Substitutions in a minibinder against DNMP kinase

The target is DNMP kinase: MQIVGLTGLPRSGKDTLANLMVARHSWIRMAYAEPLYEEVAEAFGVTVVQLLSNEWKTQPQARLVIDRCTDKEFFDVFEKAMDGDCLYRYNTSRTILQLWGTEYRRLSCRQSYWTEKMEQRIMEAYHNGHSRIVVSDVRVFLDGQGQPVYDEFECLDSLAFELGGSMKLVEVLREGTTSNGHSSDSRFPDHLIYAKLNNNRTPEELFFQAGKMGIVT

The starting minibinder is: MSAAERWIRHIREQLEKLRGASDLREKLRYAQRIRRARRSPRFRRALAADDDVDSDAVLSELDRGLEDAMREAASSPEELRYLREEAERA

The predicted pose of the binder on its target:
């Protein structure tokens, strides 16, 4: 089992590289965020495509109101912690996804919530005969004391090792990208990074670098 | 082969790669990978689940094996100290 984890700031080109790996070398693309989008879409009666849209990520939506959420446990978590007016506020998909992924699932349910889902997906792919997986959104989180948590990396690294392969963490860099200030935008320490790729030119050049570094096939 | 036996085999393969490494970045990668595997909760659960494996003896053997492999691979006392520090950080 070979696992490549992609890390980097938003719009660094992680998805570009992952899509090329799928198209040219038969990699299976996964993302930690996929079940997050699915849960939020169901709970708010919206689509994953809507949640992904630039409009919904930047503009508050009437459909994304906490009071309208069908997940009672999510509502209960924020009812006590929020001003009553916040329950009726229009939210962006970015805000709801952050609250759902971190404050609700990781902090109020269990820290391993998303890594358990990834483990299940990778084990299923392995049992179906797949041996090459690219995970496009491997992140660093900060705990309540500002200390880094590398559980997404550790999940992939240990799972690949157990399945007789290896995990390679690849940082994709692009000039002009900046952190959004969210805790998940923190960078990995260099000793965990297998390779750093520069996405300052064409997608073809990015993929060529990956080939030279032994990341693909 | 049990899960525990697969983990032990894979760690020993990495120990041999560390012994044969001449490039410092490779030495670091192998040492850190071995330490992460040794400390993995998945490995600990595999050891605990295998009645035919003495967990404490295996872990002690792997710790000595990593130290011995780093001593063999290191090109100087300074490099050995660096390998120890970076493996501990993993």
């Amino acid at each position: 089992m070979q696992i490549v984890g992609l890390t980097g700031l938003p719009r660094s080109g992680k998805d570009t590289l992952a899509n090329l790996m799928v198209a040219r070398h038969s990699w299976i693309r996964m993302a930690y965020a996929e079940p997050l989008y699915e849960e939020v879409a169901e709970a708010f009666g919206v689509t994953v495509v809507q949640l992904l849209s630039n409009e919904w990520k930047t503009q508050p939506q009437a459909r994304l109101v906490i009071d309208r959420c069908t997940d009672k446990e999510f509502f209960d978590v924020f009812e006590k912690a929020m001003d009553g007016d916040c329950l009726y506020r229009y939210n962006t998909s970015r805000t709801i996804l952050q609250l759902w992924g971190t404050e609700y699932r990781r902090l109020s349910c269990r820290q391993s919530y998303w890594t358990e889902k990834m483990e299940q997906r990778i084990m299923e792919a392995y049992h179906n005969g797949h041996s090459r997986i690219v995970v496009s959104d491997v992140r660093v989180f900060l705990d309540g004391q500002g200390q880094p948590v590398y559980d997404e990396f550790e999940c992939l690294d240990s799972l690949a090792f157990e399945l007789g392969g290896s995990m390679k963490l690849v940082e994709v860099l692009r000039e002009g990208t900046t952190s959004n200030g969210h805790s998940s935008d923190s960078r990995f320490p260099d000793h965990l990074i297998y390779a750093k790729l520069n996405n300052n030119r064409t997608p073809e050049e990015l993929f060529f670098q990956a080939g030279k570094m032994g990341i693909v096939t | 082969m049990s899960a525990a036996e697969r983990w032990i085999r894979h760690i020993r393969e990495q120990l041999e790669k560390l012994r044969g490494a001449s490039d410092l970045r490779e030495k670091l990668r192998y040492a850190q990978r071995i330490r992460r595997a040794r400390r993995s909760p998945r490995f600990r659960r595999a050891l605990a689940a295998d009645d035919d494996v003495d967990s404490d003896a295996v872990l002690s053997e792997l710790d000595r094996g990593l130290e011995d492999a780093m001593r063999e691979a290191a090109s100087s006392p300074e490099e050995l100290r660096y390998l120890r520090e970076e493996a501990e950080r993993a």

All structures and binding outcomes here are computed predictions, and none rests on a measurement.

The first mutant, W7->Y + R42->D, is a far poorer predicted binder than the start, which remains the working design. Binder W7, in helix 1, lies against target S158, F161 and E162, while R42, in helix 3, forms salt bridges with target E119 and E162. The mutant cannot be placed reliably. Aspartate would plausibly repel those glutamates, but the smaller ring at position 7 may share the blame.

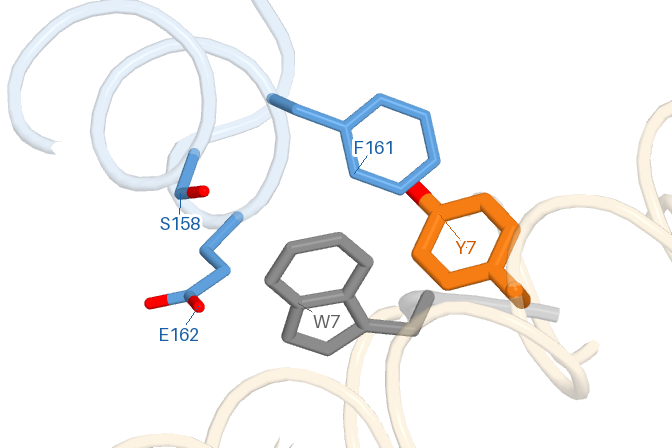
W7->Y with target S158, F161 and E162, showing the old side chain in gray, the new one in orange and target residues in blue. In every panel, a dashed line is a polar contact in that particular model; the description keeps to bonds found in a majority of the models.

Q32->R, in helix 2, is predicted to be severely damaging and is dropped. The glutamine only grazes target H191, yet with arginine no dependable binding mode emerges. So slight a contact does not explain so large a loss.

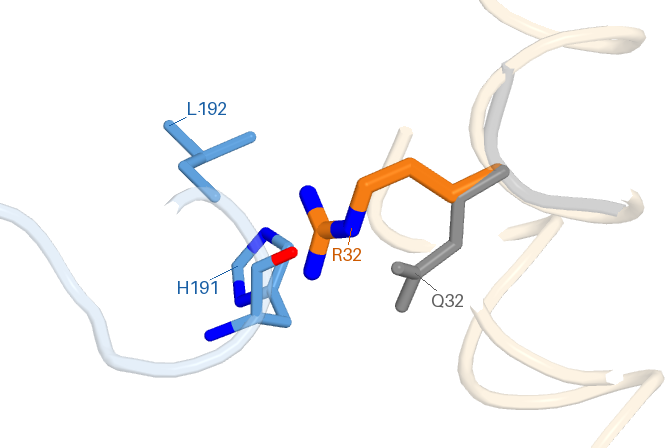
Q32->R overlaid on the earlier pose, with target H191 and L192.

With A37->I, also in helix 2, the modelled interface deteriorates sharply, so alanine stays. Its methyl group rests against target F161, and the mutant has no convincing placement. A beta-branched side chain may be too bulky beside that ring.

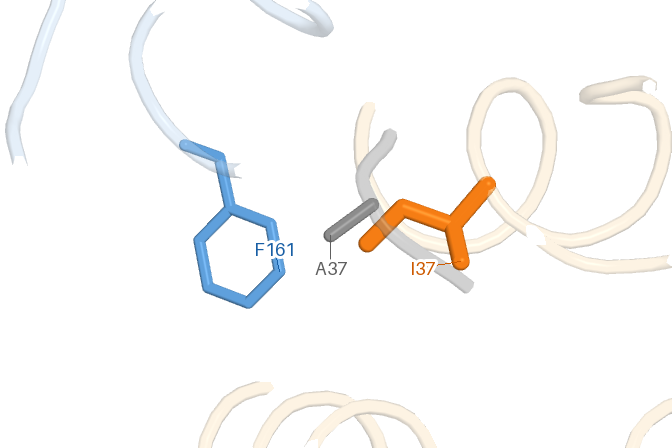
A37->I beside target F161.

A37->L is predicted to destabilize the complex greatly and is discarded. Leucine suits a helix better than isoleucine, yet it too leaves the binder's position uncertain. Together these mutants suggest that the space against target F161 fits only a small residue.

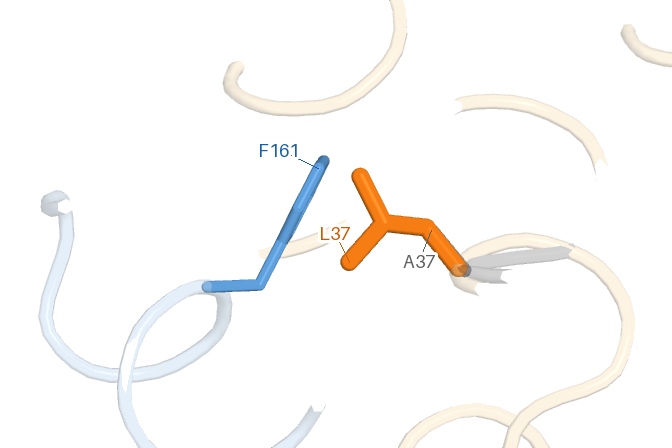
A37->L overlaid on the earlier pose, with target F161.

Q14->E + R29->F is predicted to bind more tightly and becomes the working design. Position 14, in helix 1, touches target F161 before and after. In helix 2, F29 keeps the arginine's contact with target Y194 and adds target K168, while binder R25 and R33 gain contacts with target Y194 and S166, respectively. An aromatic ring may suit a tyrosine and a lysine's hydrocarbon stem better than a positive charge does, although neither substitution is tested alone.

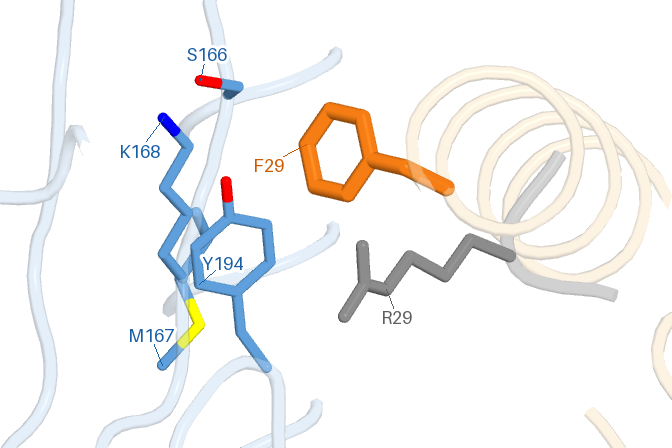
R29->F with target S166, M167, K168 and Y194.

R25->Q + R89->S is a poorer predicted binder and is not kept. Binder R25, in helix 2, leans on target Y194 and hydrogen-bonds to its backbone. R89, in helix 5, lies against target H191 and bonds to it through its own backbone. Neither replacement holds a lasting contact, perhaps for lack of reach, and binder R36 also loses its packing against target D157.

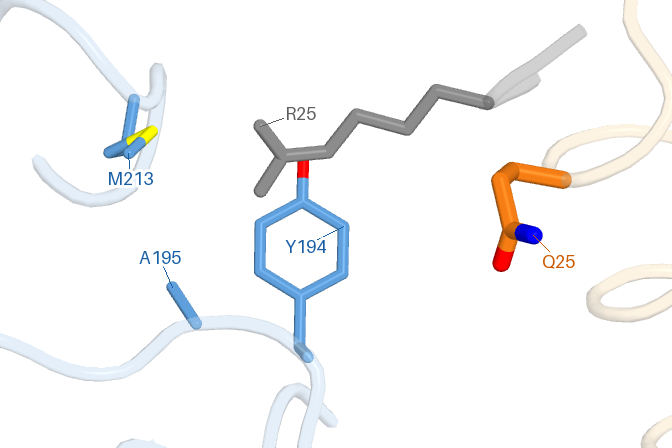
R25->Q with target Y194, A195 and M213.

R81->A, in helix 5, is predicted to be tolerated, with no real gain, so the working design keeps R81. Neither side chain engages the target consistently, which fits the neutral result.

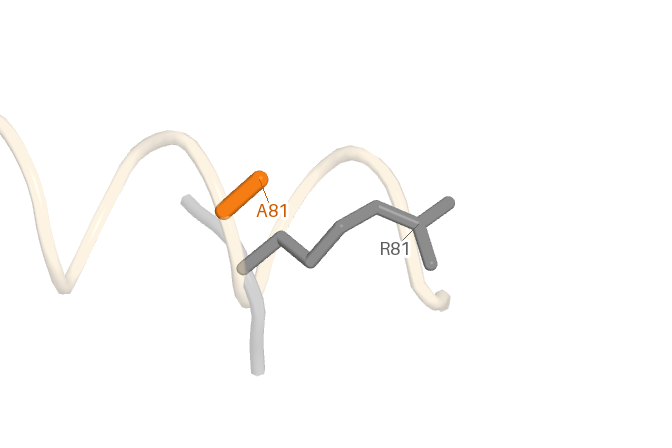
R81->A, with no target residue near enough to draw.

I11->L, in helix 1, leaves predicted binding about the same and is not adopted. Both isomers offer a hydrophobic surface to target F161, so the exact branching seems unimportant here. Packing between binder R36 and target D157 is lost without evident cost.

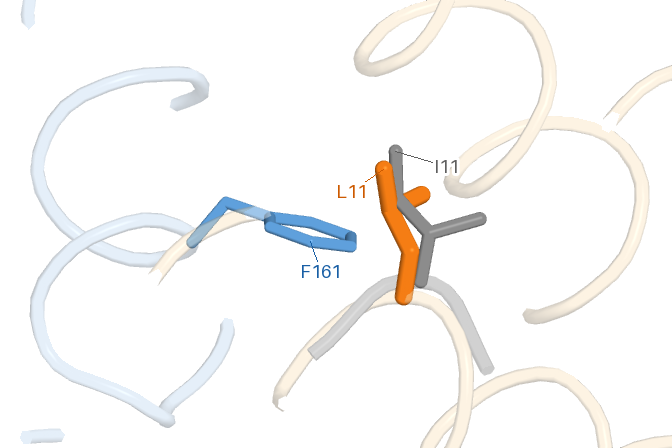
I11->L beside target F161.

R25->I + R36->I, both in helix 2, is predicted to bind far more weakly and is rejected. Binder R36 lies along target F153 and D157 and forms a salt bridge with the latter. Isoleucine side chains can supply neither that bridge nor the hydrogen bond from R25 to the backbone of target Y194. The mutant gives no trustworthy complex, and either loss could contribute.

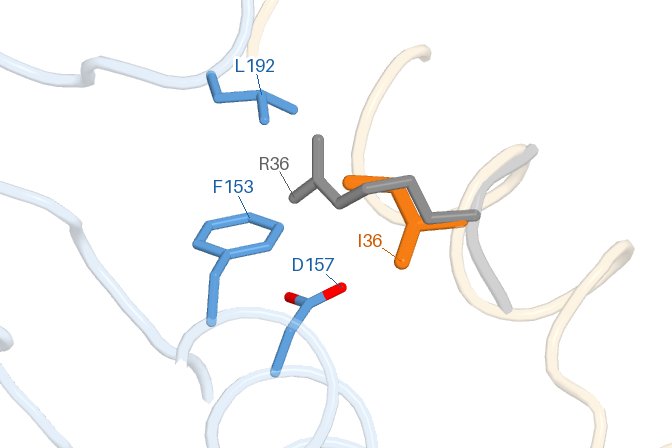
R36->I overlaid on the earlier pose, with target F153, D157 and L192.

With H10->A + R25->Q, the modelled interface deteriorates, and the working design stands. Binder H10, in helix 1, hydrogen-bonds to the backbone of target F161 and E162 and touches F161 and G164. Alanine retains only the nonpolar contact with F161. Q25 again loses hold of target Y194, and binder R36 no longer nestles against target D157, so the cost cannot be assigned to position 10 alone.

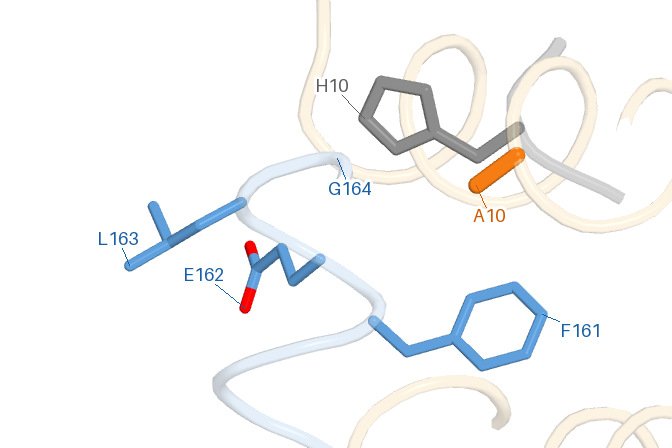
H10->A with target F161, E162, L163 and G164.

R89->P is predicted to destabilize the complex and is set aside. Both the packing and the backbone hydrogen bond with target H191 disappear, possibly because proline, rigid and lacking an amide hydrogen, distorts the end of helix 5. A new salt bridge from binder R33 to target D157 and a hydrogen bond from binder S40 to target S158 apparently fail to compensate.

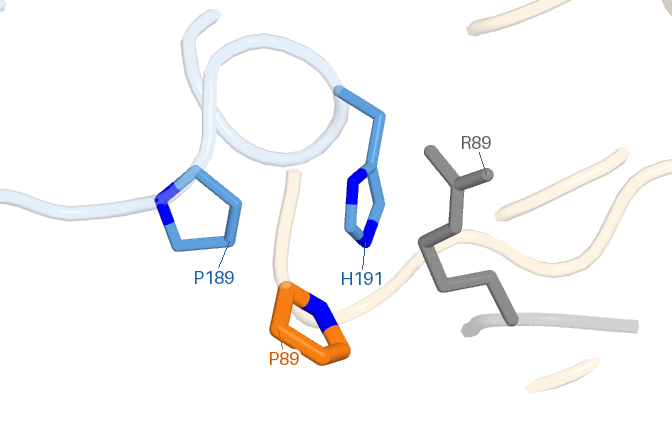
R89->P with target P189 and H191, the old binder overlaid on the new pose.

Q32->I + R42->L is a much poorer predicted binder and goes no further. I32 gives up the faint contact with target H191. L42 touches target S158 and L159 but cannot form the salt bridges to E119 and E162. The binder shifts, separating its R25 and F29 from target Y194 and its R33 from target S166. Lost charge pairing is a plausible cause, but position 32 has already proved sensitive on its own.

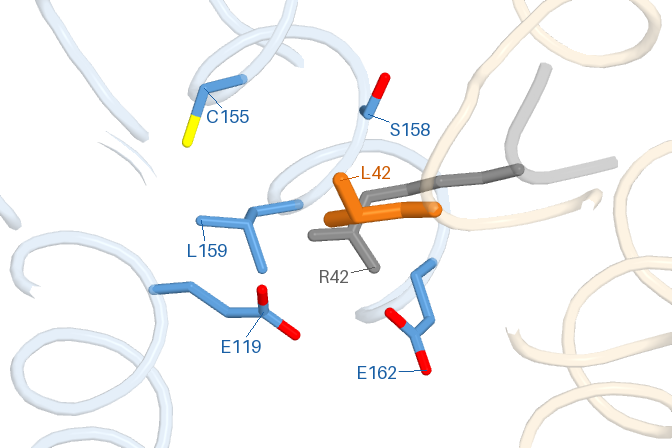
R42->L with target E119, C155, S158, L159 and E162.

H10->N is predicted to be advantageous and joins the working design. Asparagine preserves the hydrogen bonds to the backbone of target F161 and E162 and still touches F161, though no longer G164. Its compact amide may fit this backbone more comfortably, but no added contact accounts for the gain.

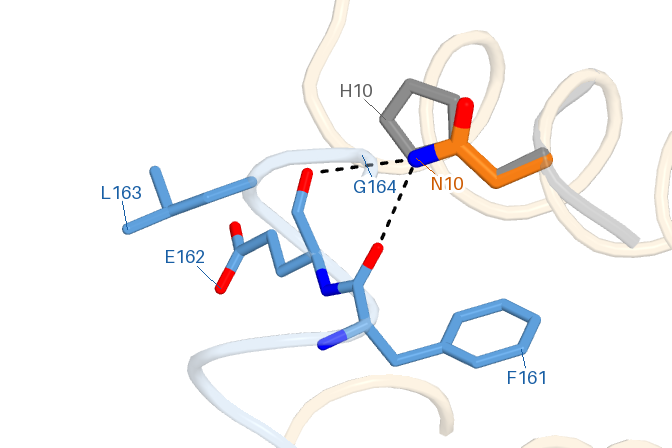
H10->N with target F161, E162, L163 and G164.

N10->L + R89->Y is predicted to bind more weakly, so N10 and R89 remain. Leucine touches target F161 and E162 but cannot hydrogen-bond to their backbone. Y89 keeps its backbone bond to target H191 while losing the packing there. Binder R6 and W7 gain hydrogen bonds to target E162, with R6 reaching its backbone, yet these seem not to offset the losses at one or both substituted sites.

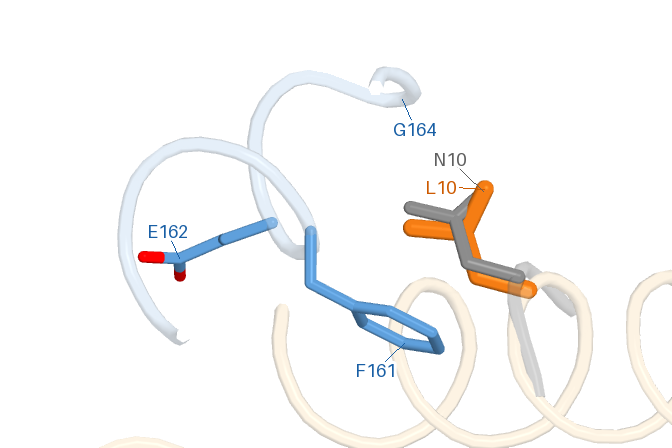
N10->L with target F161, E162 and G164.

With R33->K, in helix 2, the modelled interface improves, and the substitution is carried forward. Like arginine, lysine lies against target F161 and S166 and hydrogen-bonds to the backbone of G165. It also adds a hydrogen bond to S166. Its smaller charged tip may be easier to accommodate beside this loop and strand. Elsewhere, binder W7 gains a hydrogen bond to target E162.

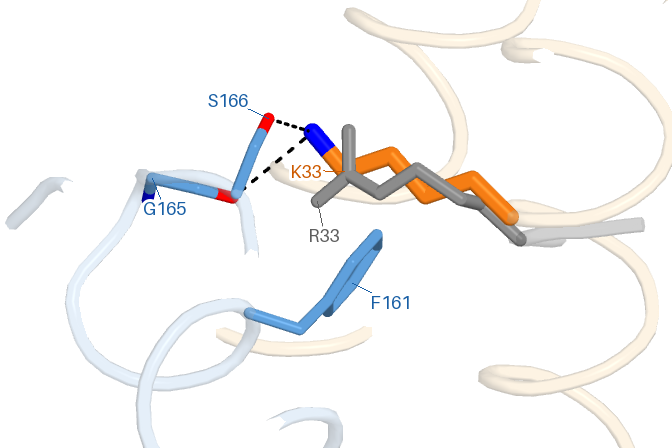
R33->K with target F161, G165 and S166.

K33->A is predicted to be tolerated, with little change, and the working design keeps K33. Alanine merely brushes target F161 and loses the bonds to G165 and S166, so the contacts do not explain the result. It suggests that lysine's advantage owes more to removing arginine than to the extra hydrogen bond.

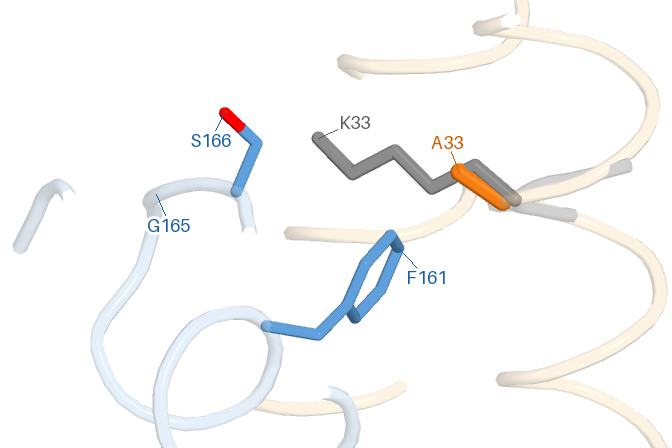
K33->A with target F161, G165 and S166.

The best design overall carries H10->N + Q14->E + R29->F + R33->K. It is a far better predicted binder than the start, and its interface is modelled with confidence.

Its sequence is: MSAAERWIRNIREELEKLRGASDLREKLFYAQKIRRARRSPRFRRALAADDDVDSDAVLSELDRGLEDAMREAASSPEELRYLREEAERA

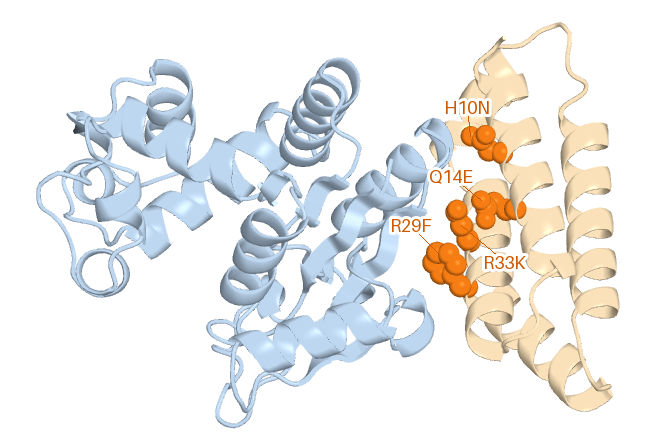
The whole final complex, with the target in pale blue, the binder in pale orange and side chains that differ from the start as orange spheres.

Against this target, the predictions favor a binder that surrounds target F161, here with W7, N10, I11, E14, K33 and A37. Within that cluster they prefer a small residue at 37 and a compact hydrogen-bonding side chain at 10. Position 11 accepts isoleucine or leucine, and at 33 lysine fares better than arginine and about as well as alanine. Phenylalanine at 29, facing target K168 and Y194, is favored at least in company with E14.

Around this core, the predictions favor keeping binder arginines at 42 for target E119 and E162, at 36 for F153 and D157, at 25 for Y194 and at 89 for H191, although only position 89 is tested alone. They argue against bulky aliphatic residues at 37, arginine at 32 and proline at 89, and against combinations that strip away the positive charges facing the target's acidic side chains.